# Mutations in a nanobody against a Desulfitobacterium regulator

The target was a putative transcriptional regulator from Desulfitobacterium.

Target sequence: MGVKNRLKEIRHQMFFDKKKDIAEFLGLAPANYSRYEHQHVQPSLEMALKMARKLNMKVEDIVYLEESPDE

Starting nanobody, numbered sequentially along the chain: QVQLVESGGGLVQAGGSLRLSCAASGFTSSFARIHWYRQAPGKEREWVAAIVITIGRTHYADSVKGRFTISRDNAKNTVYLQMNSLKPEDTAVYYCNVQTGLIFRGGKQYWGQGTQVTVSS

Structure prediction before any mutation:
Amino acid sequence: MGVKNRLKEIRHQMFFDKKKDIAEFLGLAPANYSRYEHQHVQPSLEMALKMARKLNMKVEDIVYLEESPDE
Amino acid sequence: QVQLVESGGGLVQAGGSLRLSCAASGFTSSFARIHWYRQAPGKEREWVAAIVITIGRTHYADSVKGRFTISRDNAKNTVYLQMNSLKPEDTAVYYCNVQTGLIFRGGKQYWGQGTQVTVSS
């Protein structure tokens, strides 16, 4: 159980063809964005809120708490 | 409830232009995506273009790139398809489609009734 994000799905559904395109849109270095998308690290609360503002989304649509599949 | 009303179709000569409108209401616009599809007689429905309503990002089928432009007027809850340099091959019924919300959060899909575009040679 832990925090996960939906950035890969969001990138595709918002038509960002390449990771660098959404990274530029979010004001992030492409390498840092890629670490988020691959779940190597999670955005801080502040970063998640900034992403939500730029994407015009709710923060809970971007990050979530992963639960067990049996729950 | 959700209503999609297409307009702006008609008969036009090859090389001409038309602007289609899709007036969309009855859903929240947050993270809505609007698509245009078309279906010619005897053919399968094909995707044409899309726009993400909240941030304005667009995407096009290769067959229409450079000729068609999708745009939005969020104040009027309307999406437009500007079709330039029309060819007889563009003749079809054009359908507006809206996908509300993210797919993984149970987003729903709705279709309009379609508007006829006929391009004469």
């Amino acid at each position: 159980m832990g925090v996960k994000n939906r950035l890969k799905e969001i990138r595709h559904q918002m038509f960002f063809d390449k990771k660098k395109d959404i990274a530029e849109f979010l004001g992030l270095a492409p390498a840092n964005y890629s670490r988020y998308e691959h779940q190597h690290v999670q955005p801080s609360l502040e970063m998640a809120l900034k992403m939500a503002r730029k994407l015009n989304m709710k923060v809970e649509d971007i990050v979530y708490l992963e639960e067990s599949p049996d729950e | 409830q959700v209503q999609l009303v297409e307009s702006g179709g008609g008969l036009v000569q090859a090389g001409g232009s038309l602007r289609l409108s899709c007036a969309a209401s009855g859903f929240t616009s947050s993270f809505a995506r609007i698509h245009w599809y078309r279906q010619a007689p005897g053919k399968e429905r094909e995707w044409v273009a899309a726009i993400v309503i909240t941030i304005g990002r667009t995407h096009y089928a290769d067959s229409v790139k450079g000729r068609f432009t999708i745009s939005r007027d969020n104040a009027k809850n309307t999406v437009y398809l500007q079709m330039n340099s029309l060819k007889p091959e563009d003749t079809a019924v054009y359908y507006c489609n809206v996908q509300t919300g993210l797919i993984f959060r149970g987003g729903k899909q709705y279709w309009g009734q379609g508007t006829q575009v006929t391009v004469s040679s």

All structures and binding outcomes described here were computed, not measured.

## Design 1: R33→I and F104→W

In the starting nanobody, R33 in CDR1 lay against target Q13, and F104 in CDR3 against target R6 and E9. Predicted affinity rose with the two mutations, making this the best design so far.

I33 kept Q13 and also reached target F15, while W104 added target I10. The backbone of binder G101 gained a hydrogen bond to Q13. Both new side chains plausibly buried more nonpolar surface, so either could have been responsible.

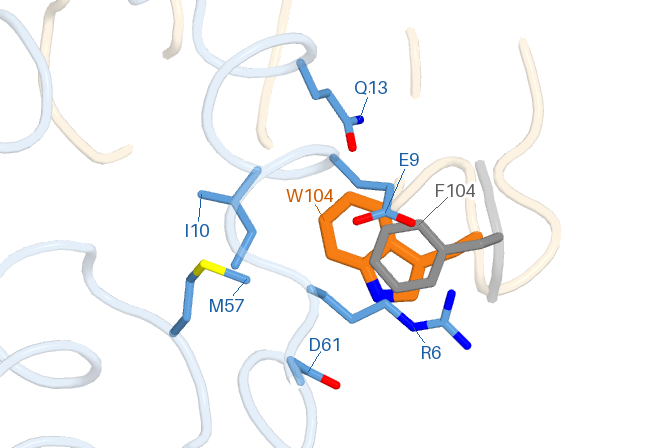
F104→W is shown near target R6, E9 and I10, with the old side chain gray, the new one orange and target residues blue. The close-ups each come from a single predicted structure, whose polar contacts are dashed; some don't hold up in repeat predictions, and the text doesn't count them.

## Design 2: T100→V and I103→V

In CDR3, T100 had no lasting contact with the target, while I103 touched target Q13 and hydrogen-bonded to it through the backbone. The pair gave a predicted gain and was carried forward.

V100 still made no lasting contact, and V103 kept both interactions with Q13. The contacts did not explain the improvement.

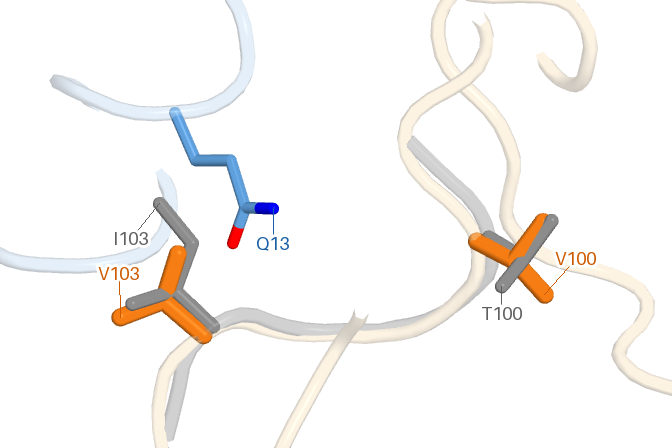
I103→V and T100→V are shown with target Q13.

## Design 3: V52→T and V103→E

V52 in CDR2 rested on target M14 and F15, and V103 in CDR3 on target Q13. Predicted affinity fell relative to the best design so far, and neither mutation was kept.

Both new residues retained their partners, but binder T54 lost a backbone hydrogen bond to target N56, and binder R57 lost its bond to the backbone of target M14. A hydroxyl beside nonpolar side chains, or the added charge, may have been costly.

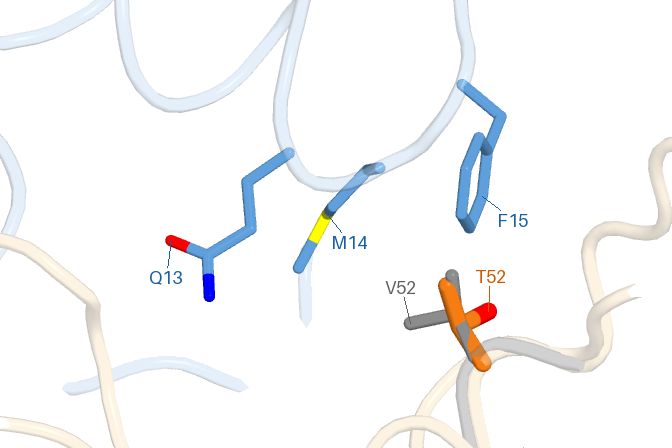
V52→T is shown beside target Q13, M14 and F15.

## Design 4: V52→W and Q99→N

V52, the CDR2 contact with target M14 and F15, was enlarged, while Q99 in CDR3, which only grazed target Q13, was shortened. The result was a large predicted loss.

W52 touched only M14, and N99 had no stable contact. Binder T54 stopped packing against target N56, and binder I55 left target F16 and F25. The bulky indole probably pushed CDR2 out of place, although N99 may have contributed.

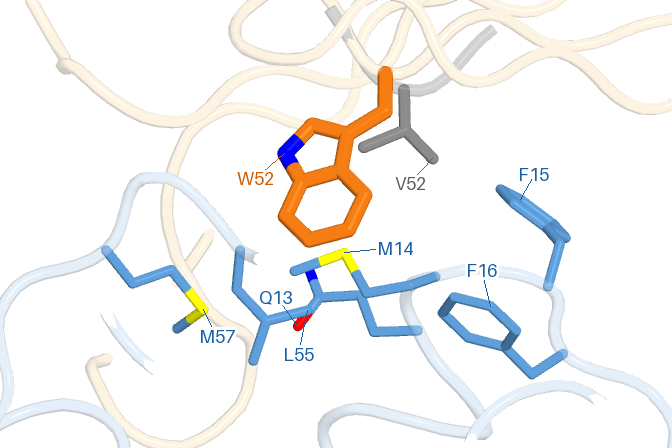
V52→W is shown among target residues including M14, F15 and F16.

## Design 5: G101→Y and W104→K

In CDR3, the G101 backbone hydrogen-bonded to target Q13, and W104 covered target R6, E9 and I10. Replacing both was predicted to be damaging.

Y101 touched Q13 and hydrogen-bonded to it, but K104 merely brushed R6. Binder L102 came away from target M57 and D61, and binder V103 lost its bond to Q13. Lysine put a positive charge near an arginine, and losing glycine may have reshaped the loop.

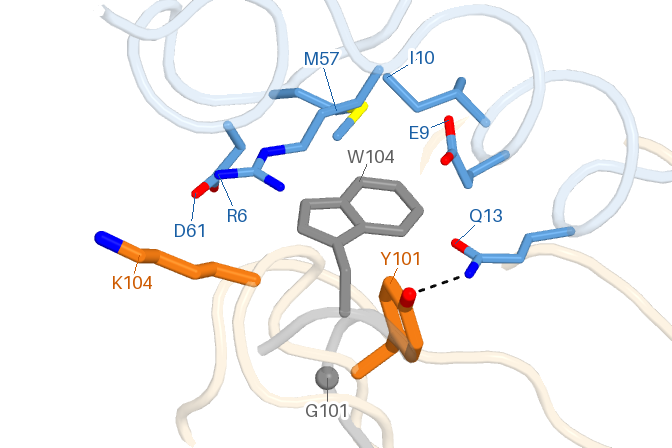
W104→K and G101→Y are shown with target R6, E9, I10 and Q13.

## Design 6: A50→V and I55→P

In CDR2, A50 touched target F15, while I55 sat among target M14, F16, F25 and L55. Predicted affinity fell sharply.

The complex could not be modelled reliably, leaving no new contacts to examine. Proline restricts the backbone and may have distorted the loop, while valine may have crowded F15.

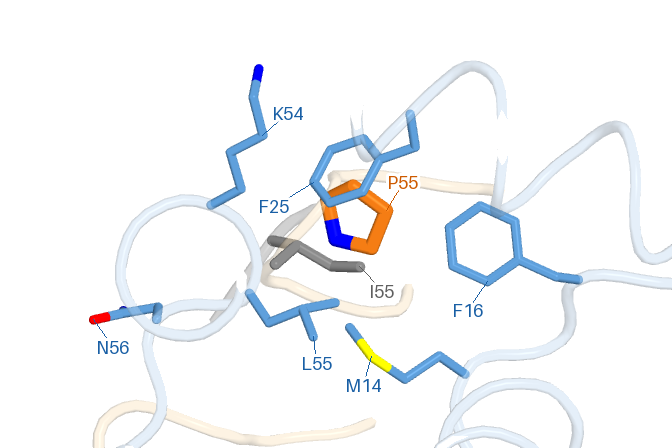
I55→P is shown with target M14, F16, F25 and L55.

## Design 7: W104→Y

This single CDR3 mutation changed the ring that lay across target R6, E9 and I10. It was expected to hurt binding, so tryptophan stayed.

Y104 touched R6 and hydrogen-bonded to it, but no longer reached E9 or I10. Binder R105 also lost its hydrogen bond to the backbone of target E60. A new polar contact apparently could not replace the breadth of the indole.

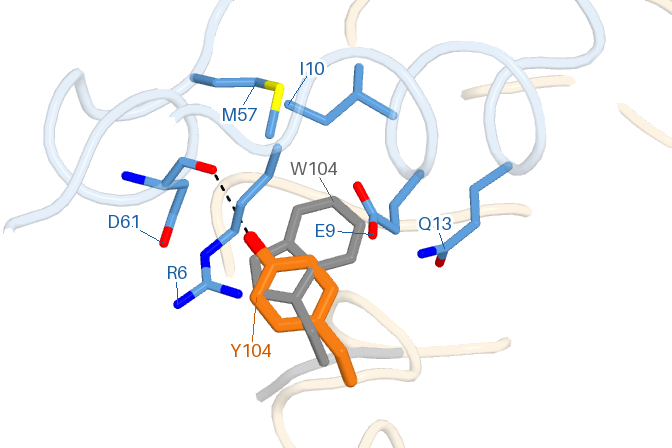
W104→Y is shown near target R6, E9 and I10.

## Design 8: V52→T and R105→S

V52 in CDR2 contacted target M14 and F15. R105 in CDR3 formed a salt bridge with target D61 and a hydrogen bond to the backbone of target E60. Mutating the two brought a large predicted loss.

T52 kept its partners, but S105 made only glancing contact with D61, and several binder contacts with target Q13 disappeared. The loss exceeded that of design 3, which also carried T52, suggesting that the long, charged arginine mattered.

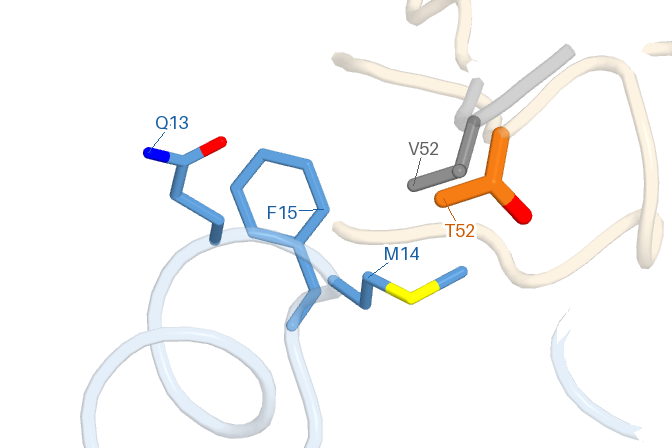
V52→T is shown with target M14 and F15.

## Design 9: R57→E and R105→N

R57 in CDR2 hydrogen-bonded to the backbone of target M14 and F15 and lay along target F15 and F16. R105 in CDR3 held target E60 and D61. Removing both arginines was predicted to be severely damaging.

No trustworthy binding arrangement emerged. A charged glutamate side chain cannot donate hydrogen bonds to backbone carbonyls, and asparagine cannot form a salt bridge, so both loops may have lost an anchor.

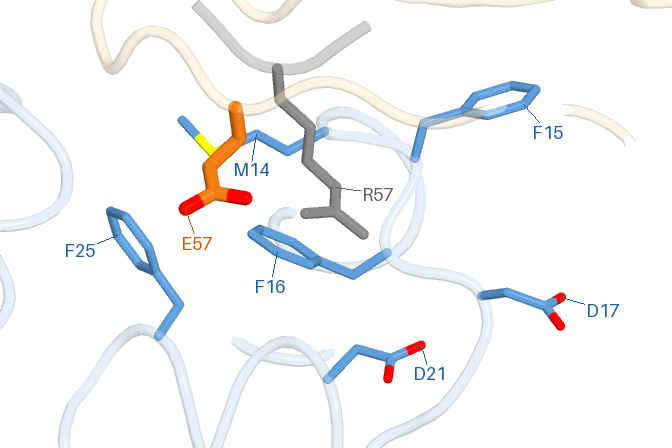
R57→E is shown near target M14, F15, F16, D17 and D21.

## Design 10: T54→S and I55→M

In CDR2, T54 touched target N56 and bonded to it through the backbone, while I55 met target M14, F16, F25 and L55. Predicted affinity fell steeply.

S54 scarcely reached N56, and M55 lost L55. Target F15 gained contact with binder H35 but lost its packing against binder R57. Both original residues branch at the beta carbon, and their replacements may have fitted less snugly despite similar chemistry.

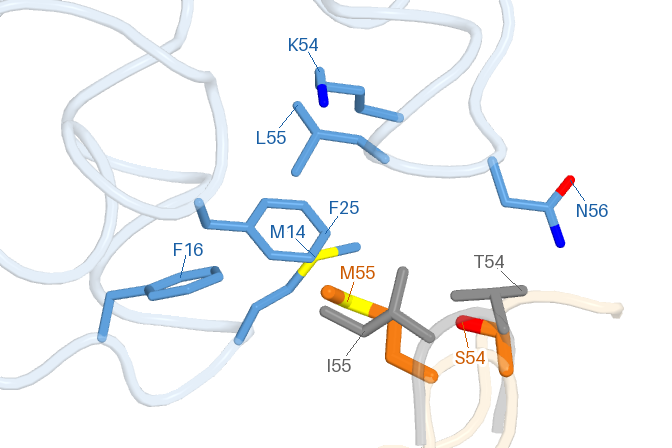
I55→M and T54→S are shown with target F16, F25, L55 and N56.

## Design 11: V103→I and W104→F

Two CDR3 positions returned to their starting residues: V103, which contacted target Q13, and W104, which spanned target R6, E9 and I10. The outcome was a predicted loss.

I103 made the same contacts as valine, but F104 touched only E9, and the positive charge of binder R105 came close to target R6. As in design 7, the smaller ring was a likely cause, although it was not tested alone here.

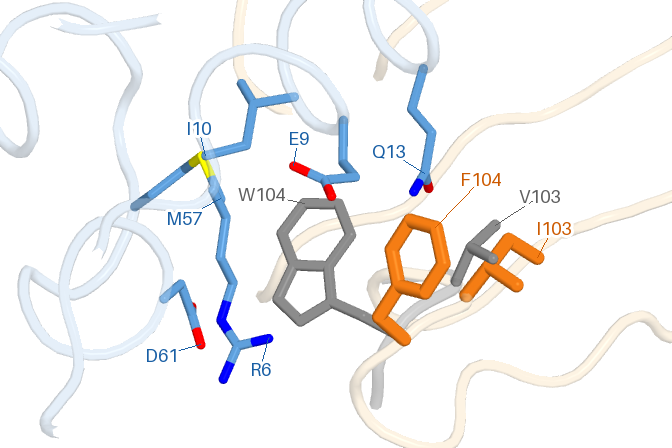
W104→F and V103→I are shown near target R6, E9, I10 and Q13.

## Design 12: V52→F

Only V52 changed, at the point where CDR2 met target M14 and F15. Phenylalanine was expected to hurt binding greatly.

The nanobody could not be placed on the target with confidence. Together with the tryptophan in design 4, this suggested that position 52 had too little room for an aromatic ring.

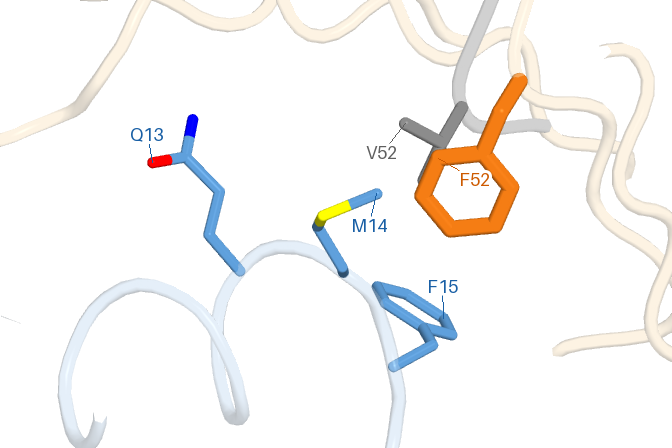
V52→F is shown beside target Q13, M14 and F15.

## Design 13: I55→V and W104→F

I55 in CDR2 nestled against target M14, F16, F25 and L55, and W104 in CDR3 against target R6, E9 and I10. With both made smaller, predicted affinity fell.

V55 lost F16, while F104 kept all three partners this time. Each probably buried less surface, since a smaller side chain can touch the same residues yet cover less of them.

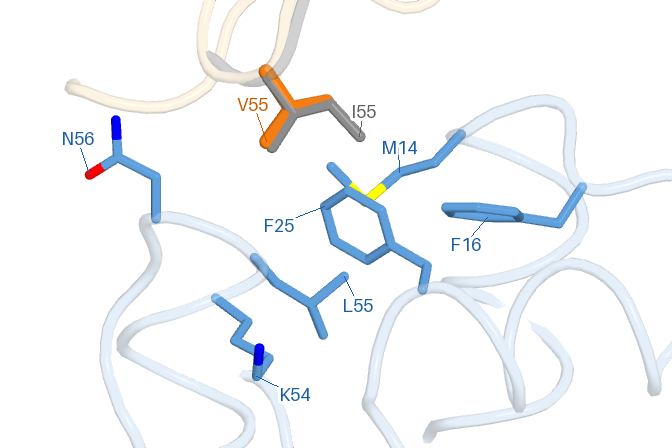
I55→V is shown among target M14, F16, F25 and L55.

## Design 14: I33→T and L102→I

I33 in CDR1 leaned on target Q13 and F15, and L102 in CDR3 on target M57 and D61. The pair of mutations was predicted to be highly damaging.

Both new side chains only skimmed the target. Binder W104 also lost target I10, and binder R105 lost its bonds to target E60 and D61. Threonine offered less nonpolar surface, and the altered branching at 102 may have shifted its CDR3 neighbors.

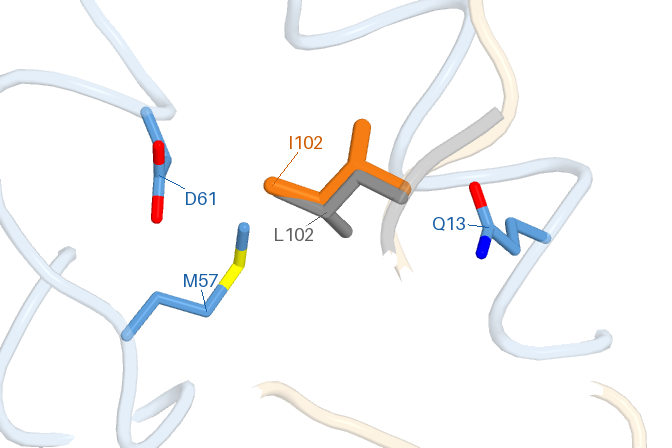
L102→I is shown with target Q13, M57 and D61.

## Design 15: I55→Y and W104→F

I55 in CDR2 occupied the patch formed by target M14, F16, F25 and L55, while W104 in CDR3 lay over target R6, E9 and I10. A large predicted loss followed their replacement.

The modelled complex was too uncertain to give contacts. Designs 11 and 13 also carried F104 and suffered less, which pointed to tyrosine being too bulky or polar for position 55.

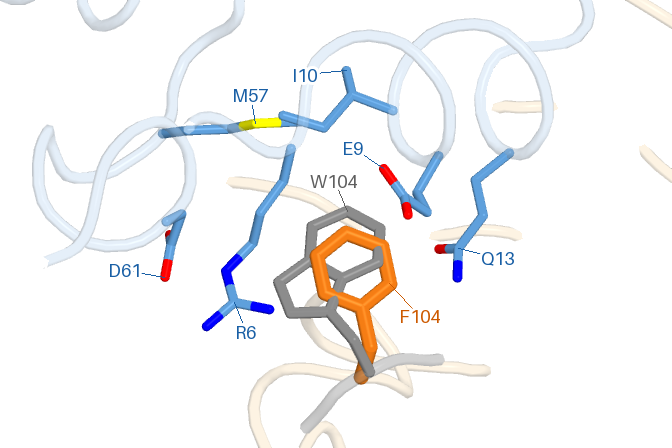
W104→F is shown near target R6, E9 and I10.

## Design 16: H59→N and L102→F

H59 in CDR2 touched target F15, and L102 in CDR3 touched target M57 and D61. The mutations were predicted to be advantageous, and this replaced design 2 as the best design so far.

Both new residues kept the same partners. Binder Q99 gained a hydrogen bond to target Q13, while binder F31 left Q13 and binder R57 lost its bond to target M14. The Q99 bond had also appeared in designs 7, 8 and 11, so it was not enough by itself. An aromatic ring may have suited M57, but its effect could not be separated from that of N59.

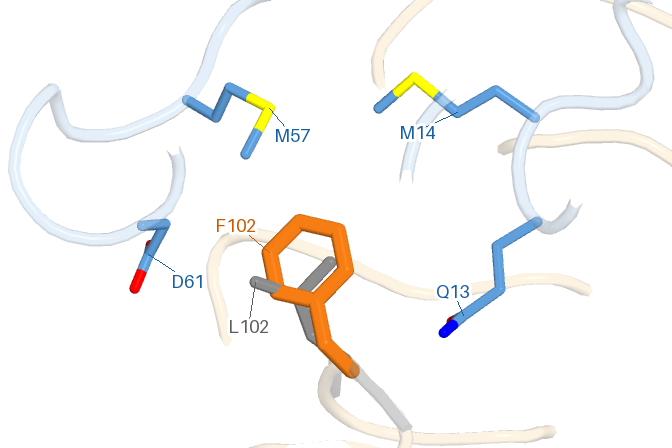
L102→F is shown with target Q13, M14, M57 and D61.

## Design 17: F102→W and W104→L

In CDR3, F102 rested on target M57 and D61, while W104 now contacted target R6, E9, I10 and Q13. Predicted affinity fell, and neither mutation was retained.

W102 added target I10, Q13 and M14, but L104 held only E9. The hydrogen bonds from binder Q99 to Q13 and from binder R105 to target E60 disappeared. Wider contact at 102 apparently did not make up for these losses.

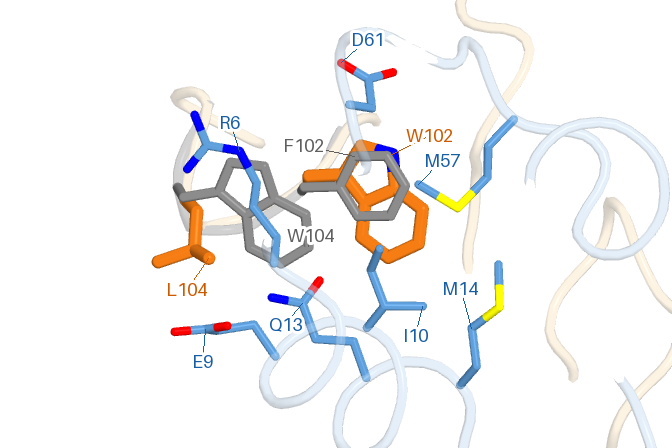
F102→W and W104→L are shown with target R6, E9, I10, M57 and D61.

## Design 18: Q99→E

Q99 in CDR3 hydrogen-bonded to target Q13, and glutamate offered a similar shape with a negative charge. The mutation gave a predicted gain and was kept.

E99 preserved the bond, while Q13 regained contact with binder F31 and a hydrogen bond with the backbone of binder G101. The carboxylate may have been a better acceptor for the Q13 amide, steadying it for these other partners.

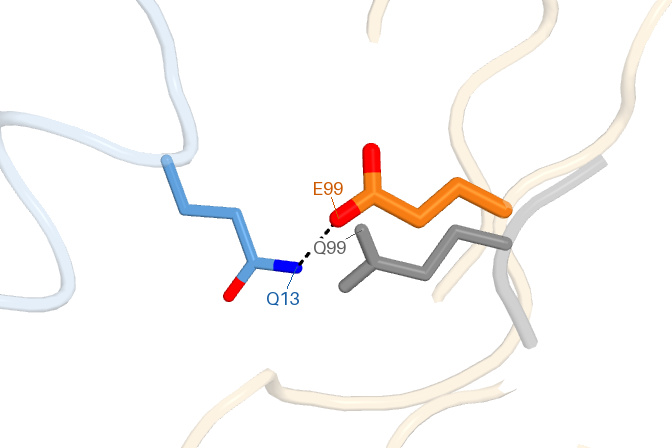
Q99→E is shown beside target Q13.

## The final design

Design 18 was the best overall, carrying R33→I, H59→N, Q99→E, T100→V, L102→F, I103→V and F104→W. Its predicted affinity was far above that of the starting nanobody, and its interface was modelled with confidence.

Final sequence: QVQLVESGGGLVQAGGSLRLSCAASGFTSSFAIIHWYRQAPGKEREWVAAIVITIGRTNYADSVKGRFTISRDNAKNTVYLQMNSLKPEDTAVYYCNVEVGFVWRGGKQYWGQGTQVTVSS

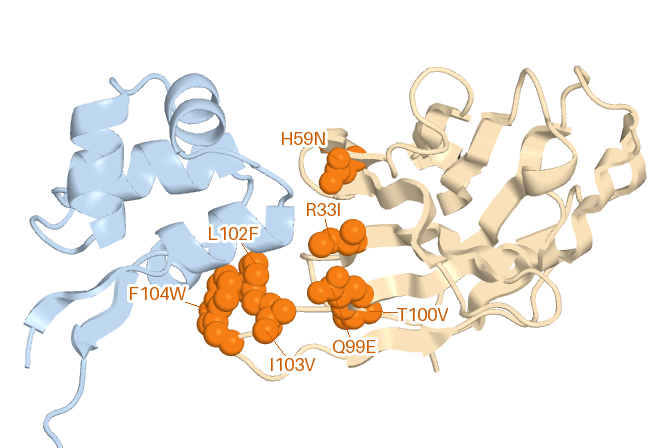
The whole final complex is shown with the target pale blue, the binder pale orange and side chains that differ from the start as orange spheres.

## What this target wants from a binder

The predictions favored closely fitting aliphatic side chains on the target's hydrophobic patch: binder V52 against target M14 and F15, and binder I55 against target F16, F25 and L55. Binder I33, A50, N59 and R57 surrounded F15, with R57 bonding to its backbone, while binder T54 held target N56.

In CDR3, they favored hydrogen bonds to target Q13 from a glutamate at 99 and the backbones of G101 and V103. The best models also had phenylalanine at 102 against target M57, tryptophan at 104 across target R6, E9 and I10, and arginine at 105 paired with target D61.

Single mutations argued most directly against phenylalanine at 52 and tyrosine at 104. Less directly, paired mutations were predicted to hurt when they made 33 or 52 polar, replaced I55 or G101, shrank W104, or removed the arginines at 57 and 105.